# Interface variants of a minibinder against a PaaI family thioesterase

The target was a bacterial PaaI family thioesterase.

Target sequence: MVAMGPAELNDFLAAAFPGADLPMRVTRADDDGVELTWPYHQSQLRPGGTLSGPTLMTLADTVAYVAVVSRIGPQFLTVTSSLQIDFLRKPPAADLRATGEVLKLGRRQAVISIRIHSTADDRLVAHSTCTYALPAEPSEPAEPSAPQT

Starting binder sequence: MTKEEKELAVRNLIMLNLGEQVDSEYEFWEPLSDDVIERVVIYITKYSDGTIEYEIETELIKV

Predicted complex (target, then binder):
């Protein structure tokens, strides 16, 4: 069961990271995990036309966050305890597709597996494992009460 | 990763970490050749007063 679907997750990301250059979009959120797309942008390339490490790290971290939020609802104080990412292939200059699966969702810890594929050839370009530290009590999000008229 | 790429990674990771106090470790493994892997570790510490410190360690590992 998921607490938030793709539309809600996309709205949440925009609210949580205002003004950030995070162009990804959530395209799936269900019991099996989440899926995001990351549109290609030339500024993200290494010399020679491959996507850079910072792009892949940012995407992996964001996928892990979305995967946790999709299961437990908005959390603004969730903390990445550790993230390891392995580059498996050099990604071409193309959009990326990333999936996140929650392997463990405990009281104080979540563990997420992240896979990043290139949409050019649908090959796996990176894998990541992320461990999130969760607060013992949910932090209060900056969640507005919608005014009623 | 180049020095510029490492600095960009730190900036992005700090922006993504919304906790009030943060002690995080990000580890990146990239094969540079059949025999050499670059391991980069980025440590980010955010203190309760909002101060942020980071450290980058790079290691070349022969396999």
């Amino acid at each position: 069961m998921v607490a938030m679907g793709p539309a809600e997750l996309n709205d949440f990301l925009a609210a949580a990271f205002p003004g950030a250059d995070l162009p990804m979009r959530v395209t799936r959120a269900d019991d099996d995990g989440v899926e995001l797309t990351w549109p290609y942008h030339q500024s993200q390339l290494r010399p020679g036309g491959t996507l850079s490490g910072p792009t892949l790290m940012t995407l992996a971290d964001t996928v892990a966050y979305v995967a946790v939020v999709s299961r437990i609802g908005p959390q603004f104080l969730t903390v990445t305890s550790s993230l390891q990412i392995d580059f498996l292939r050099k990604p071409p200059a193309a959009d990326l597709r990333a999936t996140g699966e929650v392997l463990k969702l405990g009281r104080r810890q979540a563990v997420i597996s992240i896979r990043i594929h290139s949409t050019a050839d649908d090959r796996l370009v990176a894998h990541s494992t992320c461990t999130y530290a969760l607060p013992a009590e949910p932090s209060e999000p900056a969640e507005p009460s919608a005014p009623q008229t | 990763m180049t020095k510029e790429e490492k600095e960009l990674a730190v900036r992005n990771l700090i922006m993504l970490n919304l906790g009030e106090q943060v002690d995080s470790e990000y580890e990146f493994w990239e094969p540079l050749s059949d025999d050499v892997i670059e391991r980069v570790v980025i440590y980010i510490t955010k203190y309760s007063d909002g101060t942020i410190e980071y450290e980058i360690e790079t290691e070349l590992i022969k396999v």

Nothing was measured experimentally; all structures and effects on binding described here are computed predictions.

## The binder's N-terminus and helix

The mutation E5D shortened binder Glu5, which formed a salt bridge with target Arg46 and lay against target Pro54. Predicted binding was essentially unchanged, and the starting design was retained. Asp5 preserved these contacts, suggesting that the extra length of glutamate was unnecessary. A salt bridge from binder Glu30 to target Arg46 disappeared without evident cost.

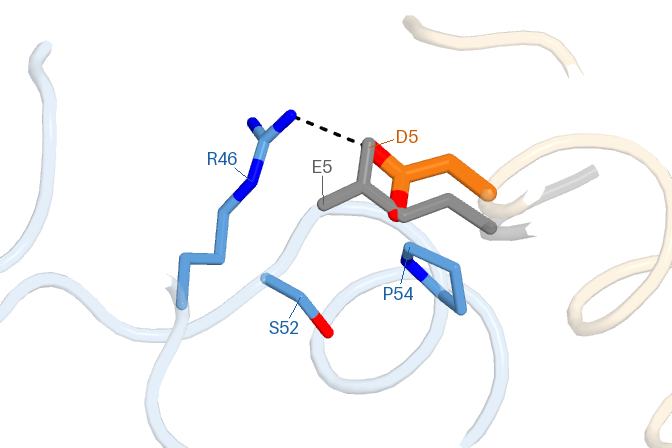
E5D beside target Arg46, Ser52 and Pro54, with the old side chain in gray, the new one in orange and target residues in blue. Throughout, dashed lines are the polar contacts of just the one model drawn; the text follows the consensus of the predictions, so the two can differ.

M1R placed a charge at binder Met1, which rested on target Gly53, Pro54 and Met57. Predicted binding was far weaker, and the mutation was dropped. The binder could no longer be placed reliably, possibly because this largely nonpolar patch accommodated arginine poorly.

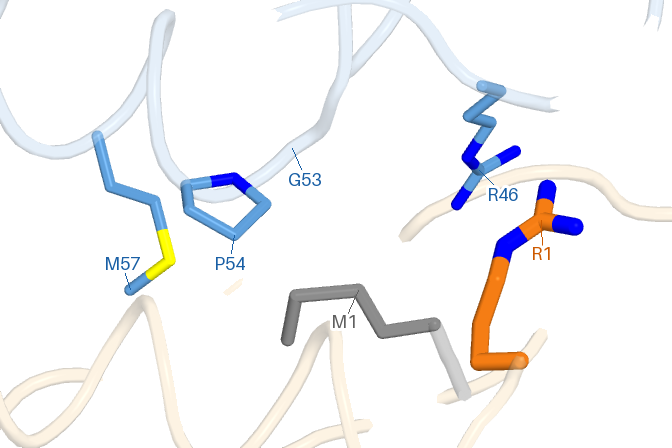
M1R laid onto the earlier design's pose, with target Arg46, Gly53, Pro54 and Met57.

A9L enlarged binder Ala9, a helix residue facing target Pro54. It weakened predicted binding, so alanine stayed. The variant's position on the target was uncertain, but the helix may have sat too close to the proline to admit leucine.

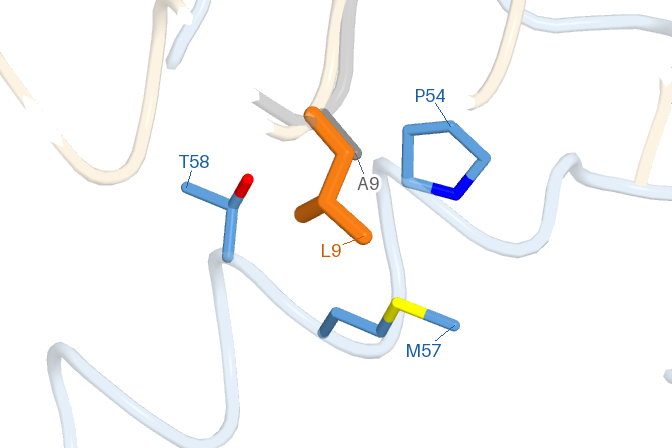
A9L with target Pro54, Met57 and Thr58.

## The paired strands and neighboring contacts

F28M/W29N replaced adjacent aromatic residues in the binder strand that paired with the target. Phe28 had contacted target Gly53, Met57, Ile85 and Phe87, while Trp29 lay over target Gln84 and Asp86 and made backbone hydrogen bonds to Ile85 and Phe87. Predicted binding was stronger, and this variant became the best design so far.

Met28 kept the contacts with target Met57, Ile85 and Phe87. Asn29 retained the backbone pairing, gave up target Gln84 and added a hydrogen bond to target Asp86. Binder Leu13 and Tyr26 also reached target Met57, while binder Glu30 lost its salt bridge. Either the new polar contact or repacking around Met57 could have helped, but the mutations were not tested separately.

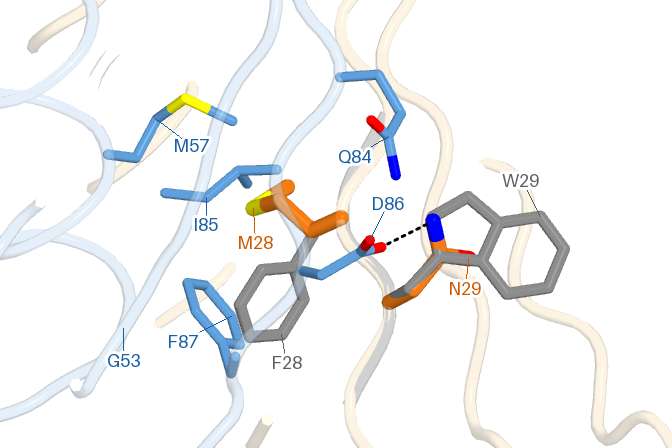
F28M/W29N among target Gly53, Met57, Gln84, Ile85, Asp86 and Phe87.

L18Y altered binder Leu18, a loop residue in contact with target Phe17. Compared with the best design so far, predicted binding was weaker, and leucine was kept. Tyr18 touched target Ala16, Phe17 and Phe76 and hydrogen-bonded to the Ala16 backbone. Binder Glu30 regained its salt bridge, but binder Leu13 lost contact with target Asp61. The larger ring may have made its new contacts at the expense of the helix's fit.

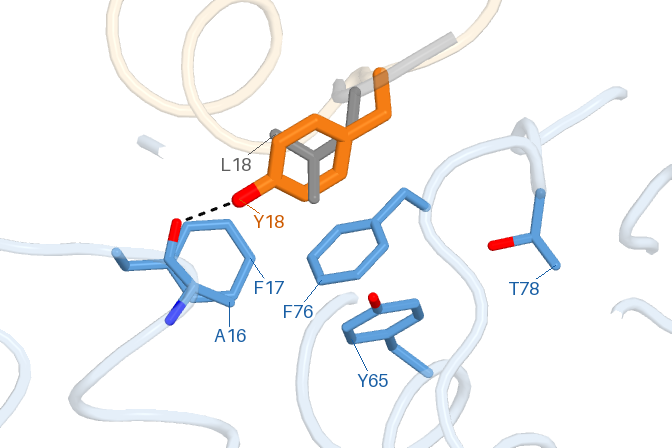
L18Y with target Ala16, Phe17, Tyr65, Phe76 and Thr78.

E25F/N29V introduced hydrophobic side chains into the binder strand. Glu25 had paired through its backbone with target Ser81 and Leu83, and Asn29 with target Ile85 and Phe87, in addition to its bond to Asp86. The variant had weaker predicted binding and was set aside. The binder adopted another pose, with Phe25 against target Thr55 and Thr58 and Val29 only grazing target Arg46. The added nonpolar surface may have favored this arrangement over strand pairing, although neither mutation could be blamed individually.

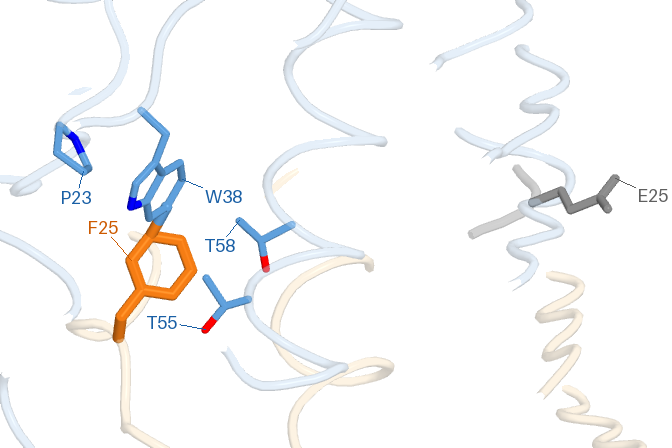
E25F with target Pro23, Trp38, Thr55 and Thr58, the old binder laid onto the new pose.

N12Q/E25R lengthened binder Asn12, which hydrogen-bonded to target Thr58, and reversed the charge of binder Glu25, the backbone partner of target Ser81 and Leu83. Predicted binding stayed about level, and the pair was not adopted. Gln12 and Arg25 reproduced the earlier hydrogen bonds. Both mutations could have been neutral, or their effects could have cancelled.

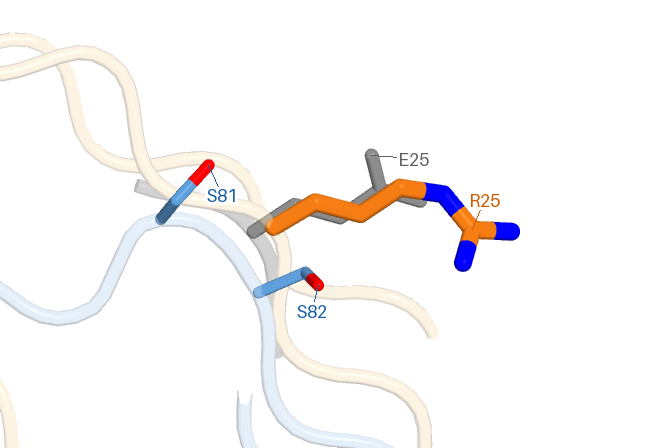
E25R, from the paired mutations, beside target Ser81 and Ser82.

E5M removed the charge from binder Glu5, the neighbor of target Arg46 and Pro54. It made little difference to predicted binding and was not carried forward. Met5 lacked the salt bridge but lay against target Ser52 and Pro54, so the bridge was probably either minor or replaceable by packing.

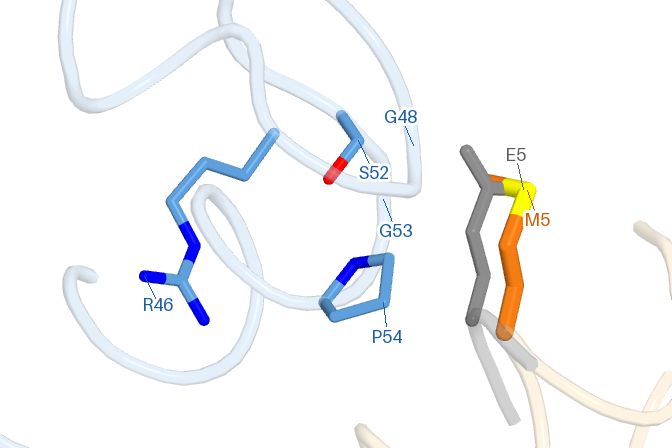
E5M near target Arg46, Gly48, Ser52, Gly53 and Pro54.

E25R was then tested alone, at the binder position paired with target Ser81 and Leu83. Stronger predicted binding made it the best design so far. Arg25 kept the same backbone bonds, and the salt bridge between binder Glu30 and target Arg46 returned. That bridge had not tracked earlier outcomes, so the contacts did not clearly explain the gain. Comparison with N12Q/E25R suggested that glutamine at binder position 12 had offset the benefit.

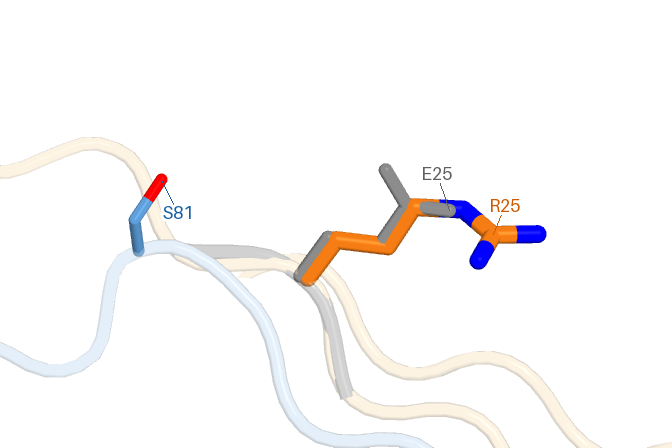
E25R alone, beside target Ser81.

E27K reversed the charge of binder Glu27, which paired with the backbone of target Leu83 and Ile85 and rested against Gln84. Predicted binding became much weaker, and glutamate was retained. The binder moved to a different pose in which Lys27 had no consistent partner. Because lysine can form the same backbone bonds, the glutamate side chain probably helped to favor the original alignment.

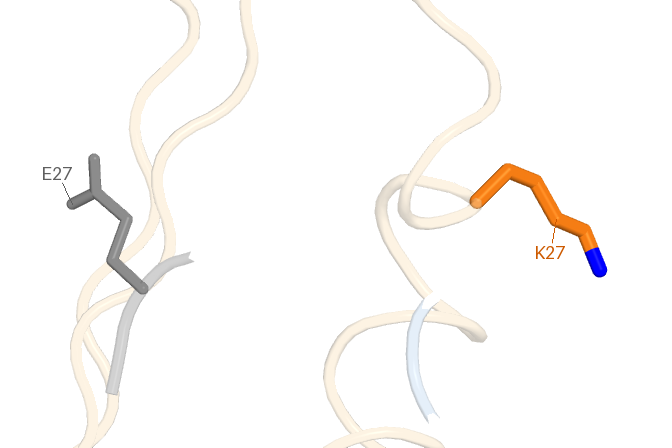
E27K with the old binder laid onto the new pose and no target residue near enough to draw.

N29L exchanged binder Asn29, which bonded to target Asp86 and paired with Ile85 and Phe87, for a nonpolar residue of similar size. The result was weaker predicted binding, so asparagine remained. Leu29 preserved the backbone pairing but lost contact with target Asp86, and the salt bridge from binder Glu30 also disappeared. This suggested that the target's aspartate preferred a neighbor able to donate a hydrogen bond.

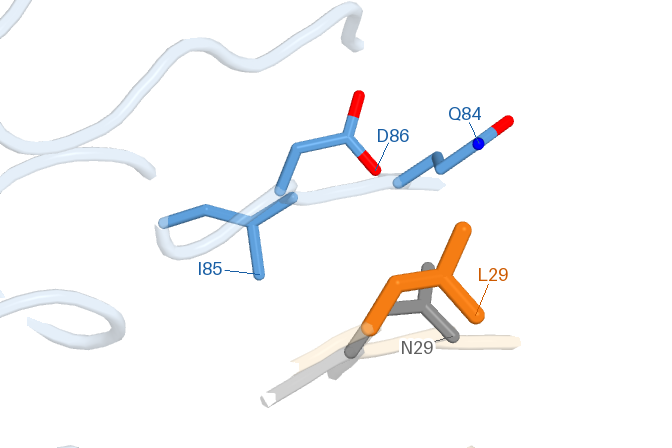
N29L with target Gln84, Ile85 and Asp86.

## The region around target Val79

E20R changed binder Glu20, a loop residue with no persistent target contact. Predicted binding was similar, and the mutation was left out. Arg20 only brushed target Leu77, consistent with a position too peripheral for its charge to matter much.

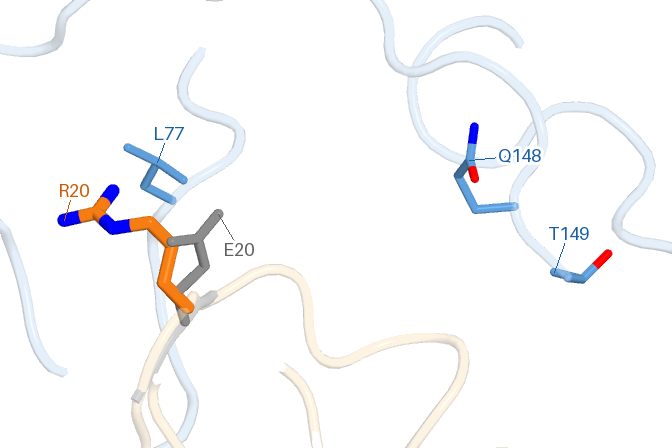
E20R with target Leu77, Gln148 and Thr149.

V22Y put an aromatic ring in place of binder Val22, a strand residue that touched target Val79. Predicted binding grew stronger, and the variant took over as the best design so far. Tyr22 had the same partner. Its ring may have covered the valine more fully, although no new contact accounted for the improvement.

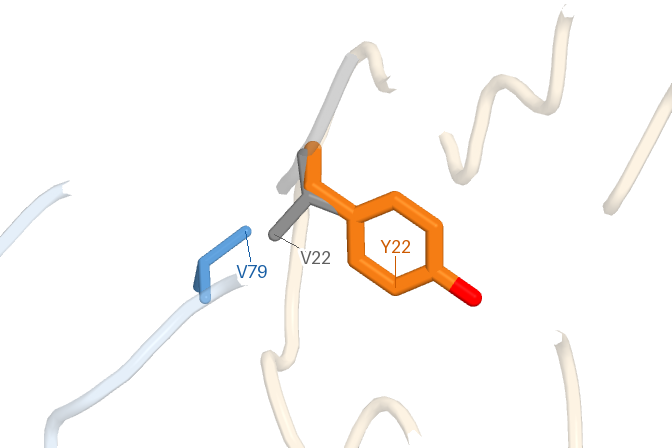
V22Y against target Val79.

N17Q/D23K altered binder Asn17, which lay against target Val79, and binder Asp23, which had only marginal contact with target Ser81. There was no appreciable change in predicted binding, and neither mutation was kept. Gln17 shifted to target Thr80 and hydrogen-bonded to its backbone, Lys23 remained at the fringe of Ser81, and binder Leu13 regained target Asp61. The variant may simply have traded contacts of comparable value.

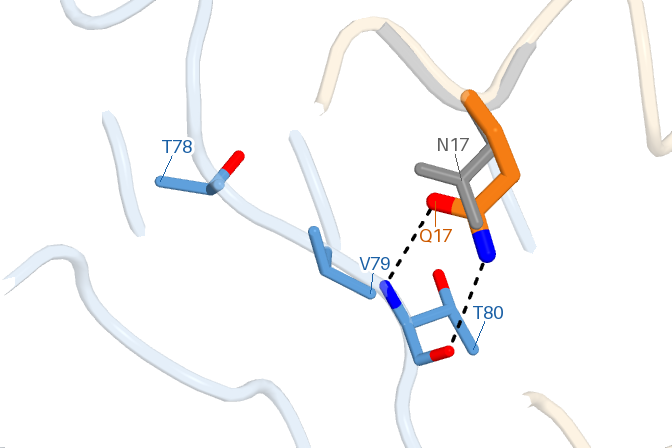
N17Q beside target Thr78, Val79 and Thr80.

## The helix face and adjoining loop

L8Y enlarged binder Leu8, another helix residue resting on target Pro54. Predicted binding held steady, and leucine stayed in place. Tyr8 still contacted the proline, while binder Leu16 picked up target Leu22. Position 8 appeared to have room for a ring without benefiting from one.

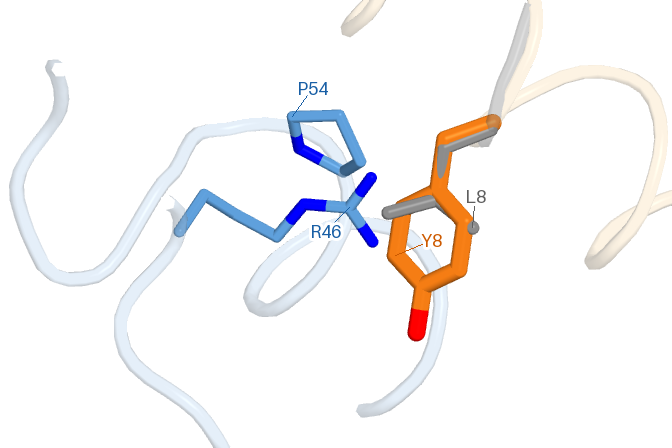
L8Y with target Arg46 and Pro54.

L16Y made the same substitution at binder Leu16, which sat among target Phe17, Thr58 and Asp61. Here predicted binding was weaker, and the mutation was rejected. Tyr16 kept target Phe17 and Thr58 and reached Leu22 but lost Asp61, while binder Met15 separated from target Ala20. The rigid ring probably fitted this site less well and disturbed the adjacent packing.

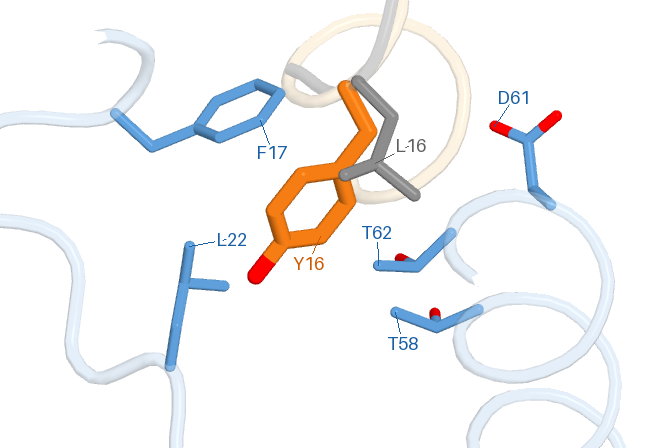
L16Y among target Phe17, Leu22, Thr58, Asp61 and Thr62.

E5Y replaced binder Glu5, which by this stage contacted only target Pro54. Predicted binding was about the same, so glutamate was kept. Tyr5 spread across target Arg46, Ser52 and Pro54. Together with the aspartate and methionine variants, this pointed to a position largely indifferent to size and charge.

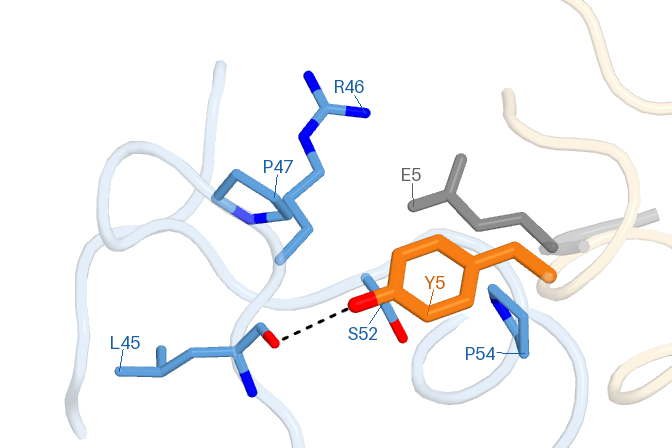
E5Y near target Leu45, Arg46, Pro47, Ser52 and Pro54.

G19I added a branched side chain to binder Gly19, a loop residue that lightly touched target Thr78 and Val79. Predicted binding was far weaker, and glycine was retained. Ile19 packed against target Val79, so the contacts offered no explanation. Glycine permits backbone angles that are unfavorable for isoleucine, and the turn from helix to strand may have needed them.

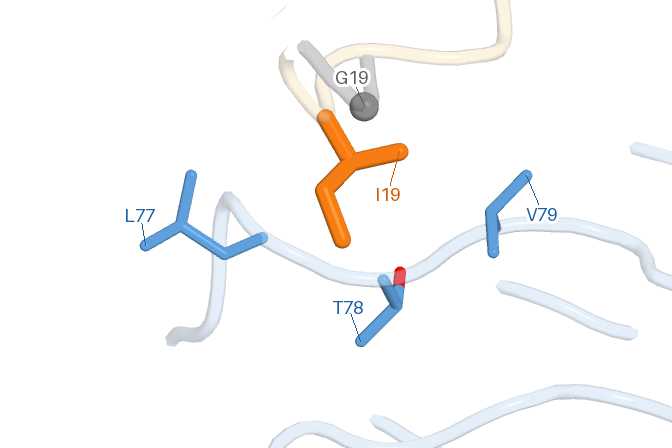
G19I with target Leu77, Thr78 and Val79.

## The interface as a whole

The best design overall carried V22Y/E25R/F28M/W29N, and its predicted binding was much stronger than that of the starting design.

Final binder sequence: MTKEEKELAVRNLIMLNLGEQYDSRYEMNEPLSDDVIERVVIYITKYSDGTIEYEIETELIKV

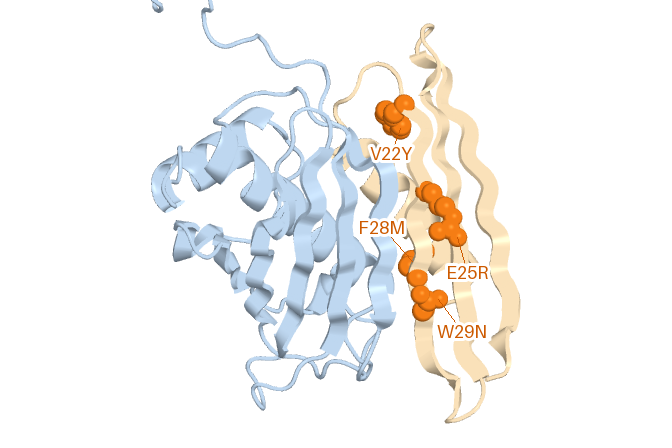
The final complex, with the target in pale blue, the binder in pale orange and side chains that differ from the start as orange spheres.

The predictions favored a binder strand whose residues 25, 27 and 29 paired with the target backbone from Ser81 to Phe87, with binder Ser24 bonding to target Thr80. Side chains mattered even at these backbone-bonded positions: the preferred binder residues were arginine at 25, glutamate at 27 and a polar asparagine at 29, facing target Asp86. Binder Tyr26 and Met28 supplied hydrophobic packing around target Met57, and tyrosine was preferred to valine at binder position 22, against target Val79.

In the binder's helix and loops, the predictions favored nonpolar Met1 and small Ala9 at target Pro54, the short amide of Asn12 at target Thr58, leucines at 16 and 18 beside target Phe17, and glycine at 19. Binder positions 5, 8 and 20, and 17 and 23 when changed together, tolerated substitution without gain. The changes to avoid were a positive charge at 1 or 27, extra bulk at 9, 16, 18 or 19, and nonpolar replacement of Asn29, alone or together with position 25.